The target is a Myb-like domain-containing protein from Candidatus Woesearchaeota.

Target sequence: MKQRQELIRPWTSEEEDLLRKTYPTTSDEEIRRIFGRSIESIKGKVYRLRIRRDWRVIKEKLSRKTKERWARIKEGQKNTS

Starting minibinder: SEEERQIERILRAAVRRYGSLEAFIRAGDDDLSKDAELAAEVGITEEELEGVRQAIREVYEELSPEQREFFRAMVEGQ

A model of the two together, with the target as the first chain:
């Protein structure tokens, strides 16, 4: 009688090595495509392996979100005539 | 980019005036004179400054504890 164990997919050392190489500079969307895993699984492994994003990636995301918020402010100001 | 440099200048000024990144993002409405002075220093409105605070908070809250420590070090360690 065969047990069903293929439903659990542990991280291999090859996947961990690739994650260390790619995660610091690779967007969340692309990371999901590369590994074929949920973002929750990837973030958990990143936490356990203590992998960090490059500062450039953090700055880029912050700049984009700020720009979006400032655009909403300007749009609201136009409606006050 | 120019936008990234501007945001970095705002971040560093905020840390200087509030003492830390976390102090700035937690401040909210509790010190209106610091927000007014900071906004004037970096050449934006107070409403735009609140937008910066909220953007920082959103990015920061998405980060792991290790990544938060790195973020703080990059902004506060100049």
């Amino acid at each position: 009688m065969k047990q069903r164990q293929e439903l659990i997919r542990p991280w291999t050392s090859e996947e961990e090595d690739l994650l260390r190489k790619t995660y610091p500079t690779t967007s969340d969307e692309e990371i999901r495509r590369i590994f074929g895993r949920s973002i929750e699984s990837i973030k958990g492994k990143v936490y356990r392996l203590r992998i960090r994003r490059d500062w450039r990636v953090i700055k880029e995301k912050l700049s984009r979100k700020t720009k979006e918020r400032w655009a909403r402010i300007k749009e609201g100001q136009k409606n006050t005539s | 980019s120019e936008e990234e440099r501007q945001i970095e200048r705002i971040l560093r000024a905020a840390v200087r005036r509030y003492g830390s990144l976390e102090a700035f993002i937690r401040a909210g409405d509790d010190d209106l004179s610091k927000d007014a002075e900071l906004a004037a220093e970096v050449g934006i409105t107070e409403e735009e400054l609140e937008g910066v605070r909220q953007a920082i908070r959103e990015v920061y809250e998405e980060l792991s504890p290790e990544q938060r420590e790195f973020f703080r070090a990059m902004v506060e360690g100049q």

Every structure and binding outcome here was computed; nothing was measured.

## Mutant 1

Ala55→Tyr + Gln67→Trp enlarged two binder residues. Ala55 had sat against target Lys65 and Thr66, while Gln67 hydrogen-bonded to the backbone of target Arg53. Predicted affinity was far lower, with no reliable pose, possibly because the rings did not fit. The starting design remained the template, meaning the best design so far and the parent of the next mutant.

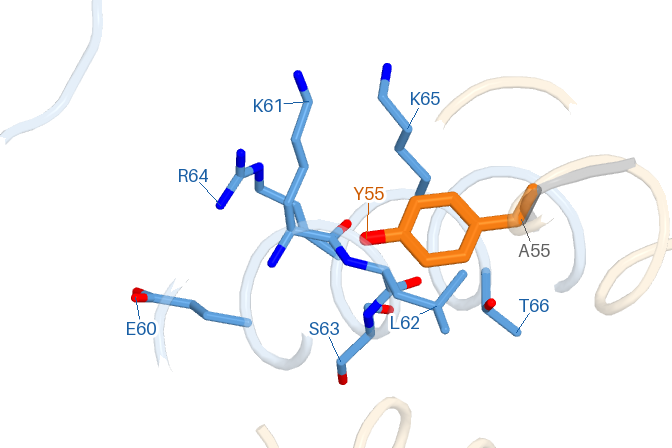
Ala55→Tyr overlaid on the template pose, with the old side chain gray, the new one orange, and target residues including Lys65 and Thr66 blue. In every panel, a dashed line is a polar contact in that particular model; the text counts only contacts that most of the models share.

## Mutant 2

Glu4→Ser + Gln54→Asp + Phe71→Trp + Val75→Phe altered contacts with target Glu60, Arg69, Trp55 and Ile58. It scored below the template. Trp71 kept its partners, but Phe75 lost target Trp55 and binder Gln67 lost its backbone bond, suggesting that the extra bulk unsettled the binder's last helix.

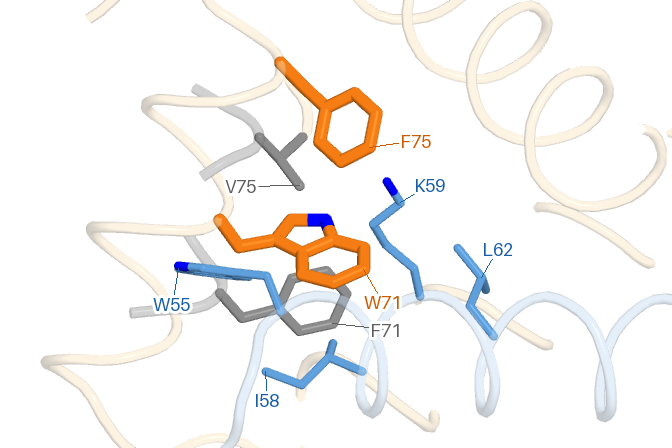
Phe71→Trp + Val75→Phe beside target Trp55 and Ile58.

## Mutant 3

Next came Ile7→Gln + Glu48→Arg + Glu62→Gln + Gln67→His. Ile7 had nestled against target Leu62, Ser63 and Thr66; the others engaged target Trp70, Lys61 and Arg53, respectively. Predicted binding was much weaker, and the binder could not be placed with confidence. Losing a hydrophobic contact and a salt bridge may have contributed.

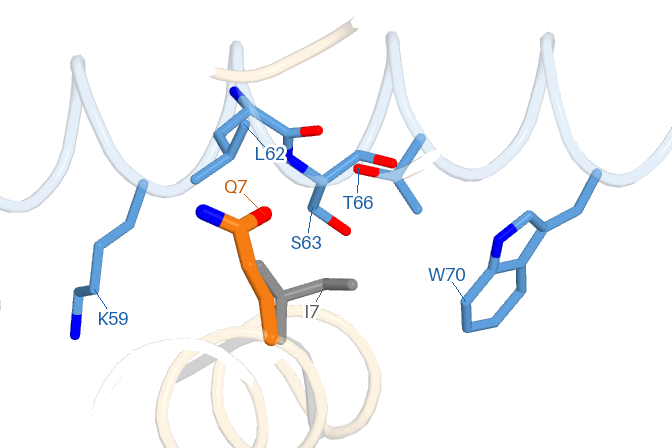
Ile7→Gln overlaid on the template pose near target Leu62, Ser63 and Thr66.

## Mutant 4

Glu3→Ser + Glu66→Asp shortened one glutamate that grazed target Ser63 and Lys67 and another that formed a salt bridge with target Arg50. The pair was predicted to boost binding, and this mutant became the template. Ser3 hydrogen-bonded to both its target neighbours, a plausible source of the gain, while Asp66 only brushed target Tyr47 and Arg50.

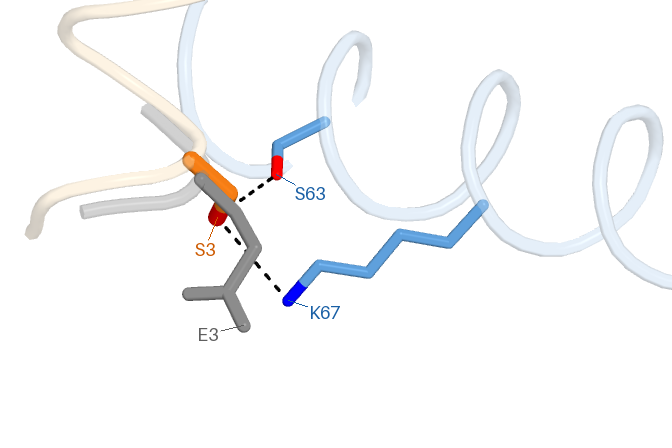
Glu3→Ser with target Ser63 and Lys67.

## Mutant 5

In Glu47→Ala + Ser64→Thr, the glutamate had rested on target Ile73 and the serine had skimmed target Tyr47. Predicted affinity was about the same, so the template stayed. Ala47 kept its contact and Thr64 made a fuller one, hinting that these positions have some latitude.

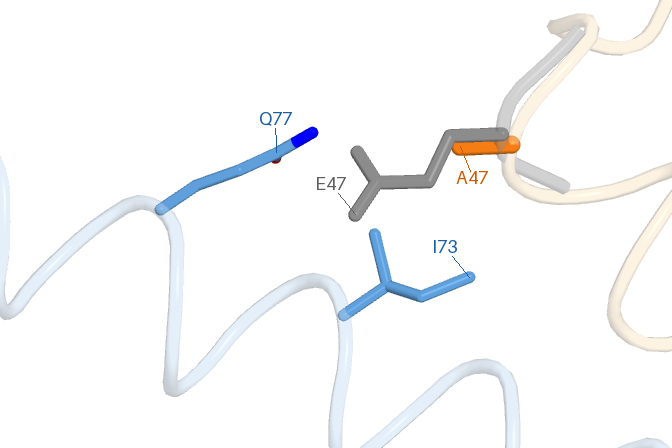
Glu47→Ala near target Ile73 and Gln77.

## Mutant 6

Glu48→Leu + Glu62→Tyr replaced one acid lying against target Trp70 and another paired with target Lys61. Predicted binding was weaker. Leu48 additionally reached target Ile73 and Lys74, and Tyr62 leaned on target Arg53 and Lys61. That apparently did not make up for the salt bridge and the contacts lost by binder Ile44 and Val75.

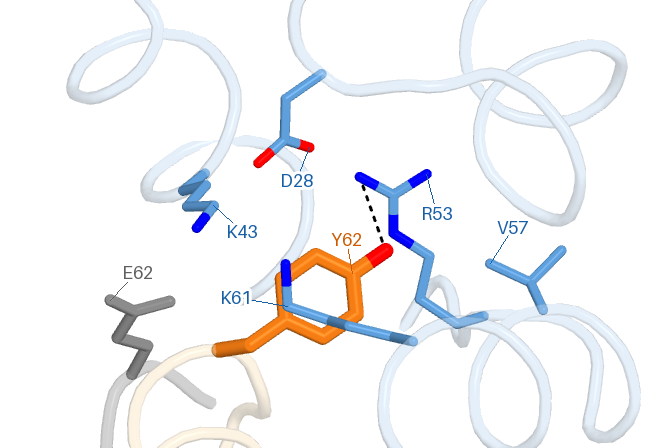
Glu62→Tyr among target Asp28, Arg53 and Lys61.

## Mutant 7

Val52→Glu + Gln54→Lys + Glu58→Asp + Asp66→Glu mostly concerned the binder's fourth helix, where the first three residues met target Trp70, Arg69 and Lys65. The mutant scored far below the template and yielded no trustworthy complex. Possible causes include an acid replacing a hydrophobic contact and a lysine facing the positive target Arg69.

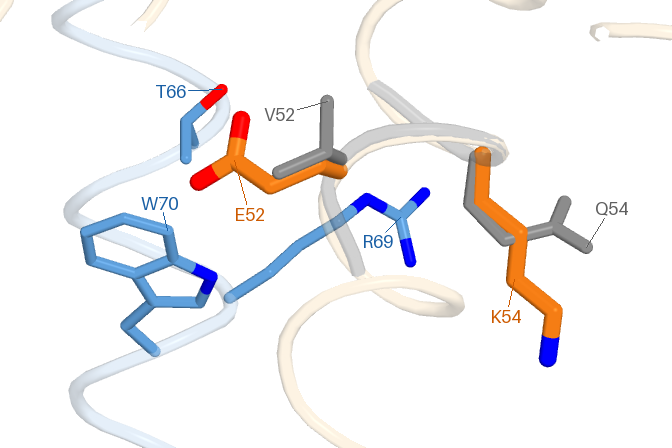
Val52→Glu + Gln54→Lys overlaid on the template pose by target Thr66, Arg69 and Trp70.

## Mutant 8

Ala55→Val + Glu62→Phe changed the small residue against target Lys65 and Thr66, along with the salt-bridge partner of target Lys61. These mutations were predicted to diminish binding sharply. No dependable pose emerged, so crowding by the branched valine and loss of the charge pair remain guesses.

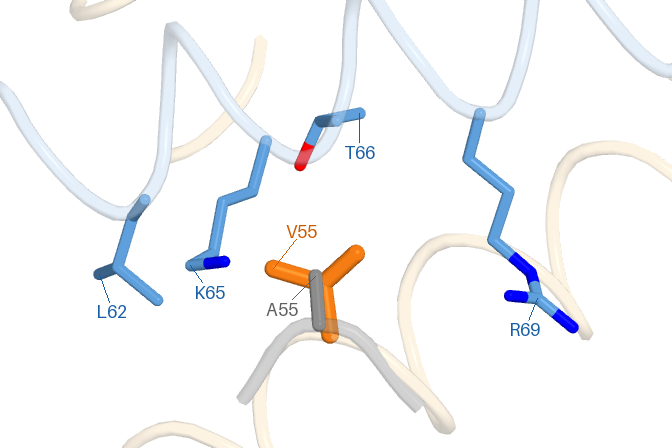
Ala55→Val with target Leu62, Lys65, Thr66 and Arg69.

## Mutant 9

Before Glu8→Met + Gln67→Tyr, the glutamate formed a salt bridge with target Lys59 and the glutamine held the backbone of target Arg53. Afterward, predicted affinity was lower. Tyr67 kept that hydrogen bond and added one to target Trp55. The cost may lie in the missing salt bridge, or in binder Val75 losing contact with that tryptophan.

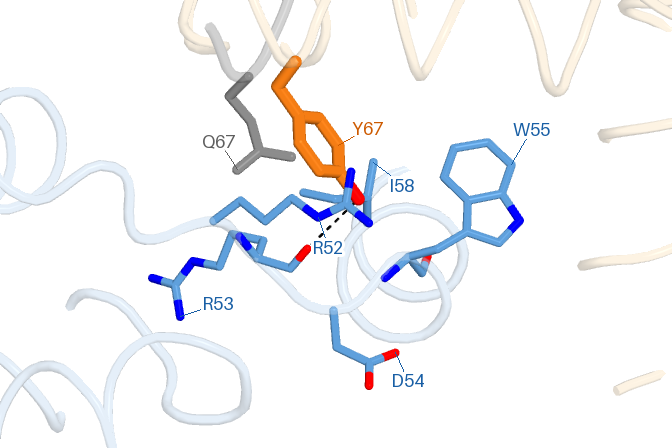
Gln67→Tyr beside target Arg52, Arg53 and Trp55.

## Mutant 10

Glu4→Asn + Glu48→Met + Pro65→Gly + Phe70→Asn swapped residues touching target Glu60, Trp70, Tyr47 and Trp55, respectively. It scored below the template. Hydrogen bonds appeared to target Ser63 and Arg52, but Gly65 hardly reached the tyrosine and binder Gln67 lost its backbone bond. Trading rigid proline for flexible glycine may have loosened the last helix.

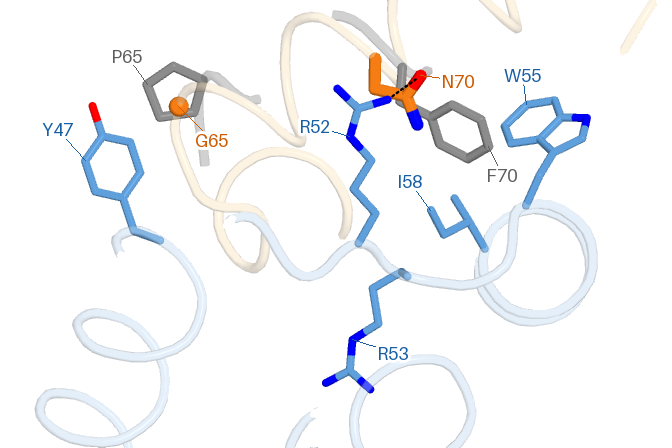
Pro65→Gly + Phe70→Asn near target Tyr47, Arg52 and Trp55.

## Mutant 11

Gln67→Asn + Phe70→Ala + Phe71→Met + Met74→Arg remodelled the face of the last helix that lay against target Arg52, Arg53, Trp55 and Ile58. Predicted binding was far stronger, and all four mutations entered the template.

Asn67 now hydrogen-bonded to the target backbone at both Ile51 and Arg53. Met71 and Arg74 maintained contact with target Trp55, Ala70 touched little, and binder Leu63 reached target Ile58. A shorter amide and fewer rings may have let the helix settle better, although no single mutation can take the credit.

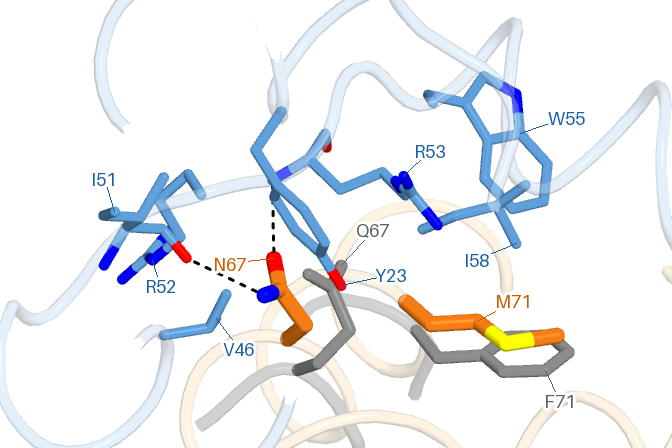
Gln67→Asn + Phe71→Met with target Ile51, Arg53, Trp55 and Ile58.

## Mutant 12

Glu4→Asp + Glu8→Ser trimmed two neighbours of target Lys59, the second of them its salt-bridge partner. Predicted affinity was essentially unchanged, and the template was retained. The bridge disappeared while Asp4 hydrogen-bonded to target Ser63, so either the effects cancelled or the bridge mattered little.

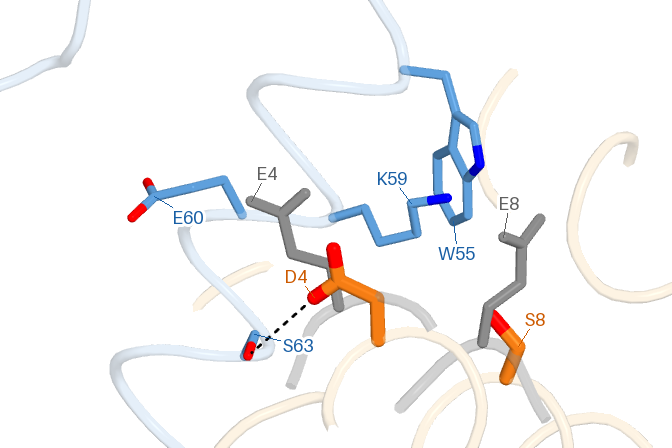
Glu4→Asp + Glu8→Ser beside target Lys59, Glu60 and Ser63.

## Mutant 13

Glu47→Ser + Asp66→Glu changed the residue on target Ile73 and an aspartate that, in this template, formed a salt bridge with target Arg50. Predicted binding was weaker. Ser47 kept its contact, but Glu66 switched to target Arg52. Since binder position 47 had seemed to tolerate alanine, the longer acid is the likelier cause.

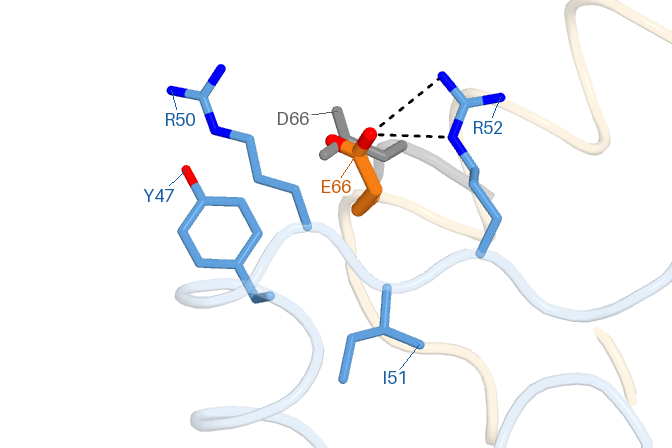
Asp66→Glu with target Arg50 and Arg52.

## Mutant 14

In Ser3→Glu + Gly28→Glu + Gly51→Gln + Asp66→Glu, the serine had touched target Lys67, the aspartate target Arg50, and the glycines almost nothing. The result scored far below the template. Glu3 and Glu66 both made salt bridges, and Gln51 hydrogen-bonded to target Arg69. However, binder Leu11, Gln54 and Ala55 each lost a contact, so the new polar interactions may have come at the expense of central packing.

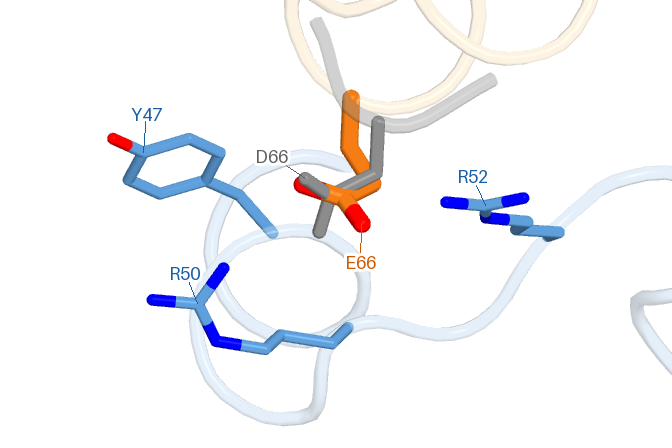
Asp66→Glu near target Tyr47, Arg50 and Arg52.

## Mutant 15

Ser3→Glu + Ala55→Val + Glu62→Asp + Asn67→Met affected contacts with target Lys67, Thr66, Lys61 and the Ile51–Arg53 backbone, respectively. Predicted affinity was much lower. Val55 shifted off the threonine, Asp62 lost the salt bridge while staying near the like-charged target Asp28, and Met67 made neither backbone hydrogen bond. Several of these losses probably added up.

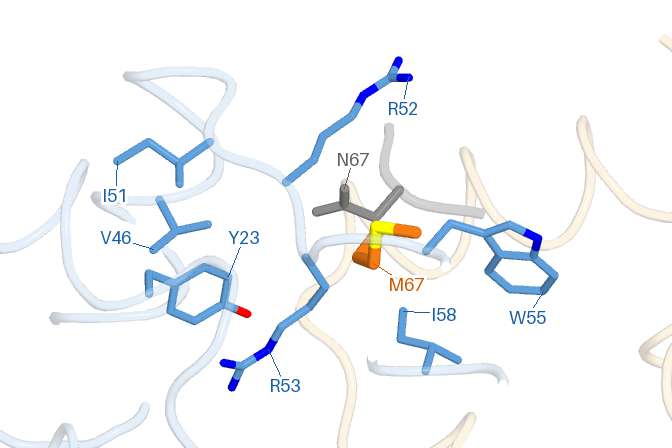
Asn67→Met beside target Ile51, Arg52 and Arg53.

## Mutant 16

Glu48→Tyr + Glu58→Arg + Glu61→Leu + Asp66→Phe removed four acids. On the target, the first had engaged Trp70, the second Lys65 and Arg69, the third only faintly Lys43, and the fourth Arg50. The set was predicted to diminish binding greatly. The salt bridges at binder positions 58 and 66 vanished, and Arg58 sat near target Lys65, probably repelling it. Binder Gln6 and Ile10 also came away from target Trp70.

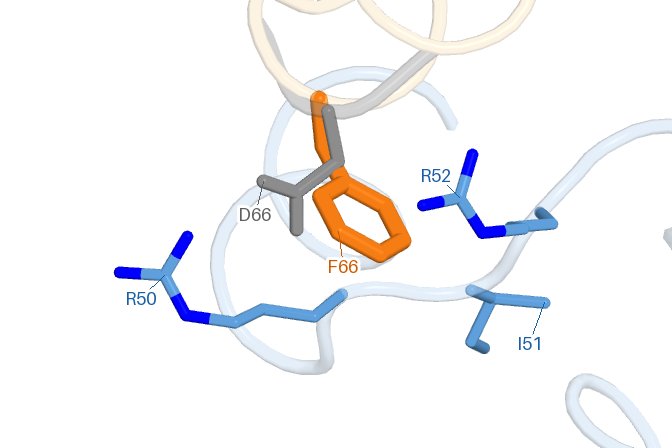
Asp66→Phe with target Arg50, Ile51 and Arg52.

## Mutant 17

Ser3→Glu + Asn67→Trp replaced the serine against target Lys67 and the amide holding the backbone of target Ile51 and Arg53. Predicted binding was far weaker. Glu3 gained a salt bridge, while Trp67 lay against target Thr25, Arg53, Val57 and Ile58 without those hydrogen bonds. Broader packing seemed a poor substitute for them.

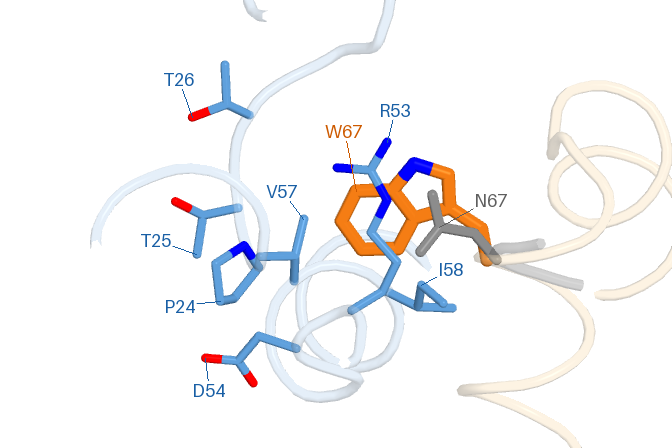
Asn67→Trp near target Thr25, Arg53, Val57 and Ile58, with the template overlaid on the mutant's pose.

## What the target wants

The best design was mutant 11, with predicted affinity far higher than at the start. It carried Glu3→Ser + Glu66→Asp + Gln67→Asn + Phe70→Ala + Phe71→Met + Met74→Arg.

Final sequence: SESERQIERILRAAVRRYGSLEAFIRAGDDDLSKDAELAAEVGITEEELEGVRQAIREVYEELSPDNREAMRARVEGQ

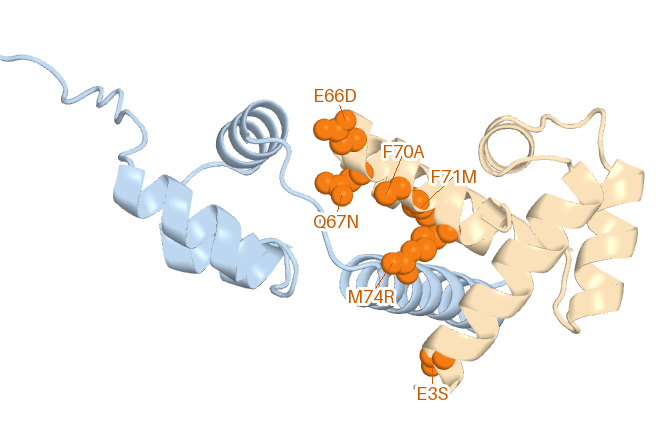
The final complex, with the target pale blue, the binder pale orange, and side chains that differ from the start as orange spheres.

The predictions favor a hydrophobic centre, with binder Ile7, Leu11, Ile56 and Val59 around target Leu62, and binder Ile10, Ile44 and Val52 against target Trp70. Along the target's basic surface they favor acids: binder Glu58 facing Lys65 and Arg69, Glu62 facing Lys61, and Asp66 facing Arg50. In the binder's last helix, they favor a short amide at 67 that can hydrogen-bond to the target's loop backbone, in combination with Ala70, Met71 and Arg74.

Binder positions 4, 8, 47 and 64 tolerated some small substitutions. Because mutations always came in groups, the cautions are inferences: the predictions argue against enlarging binder Ala55, returning Ser3 to glutamate, making the centre polar, removing or reversing the acids at 58, 62 and 66, or putting a bulky side chain at 67.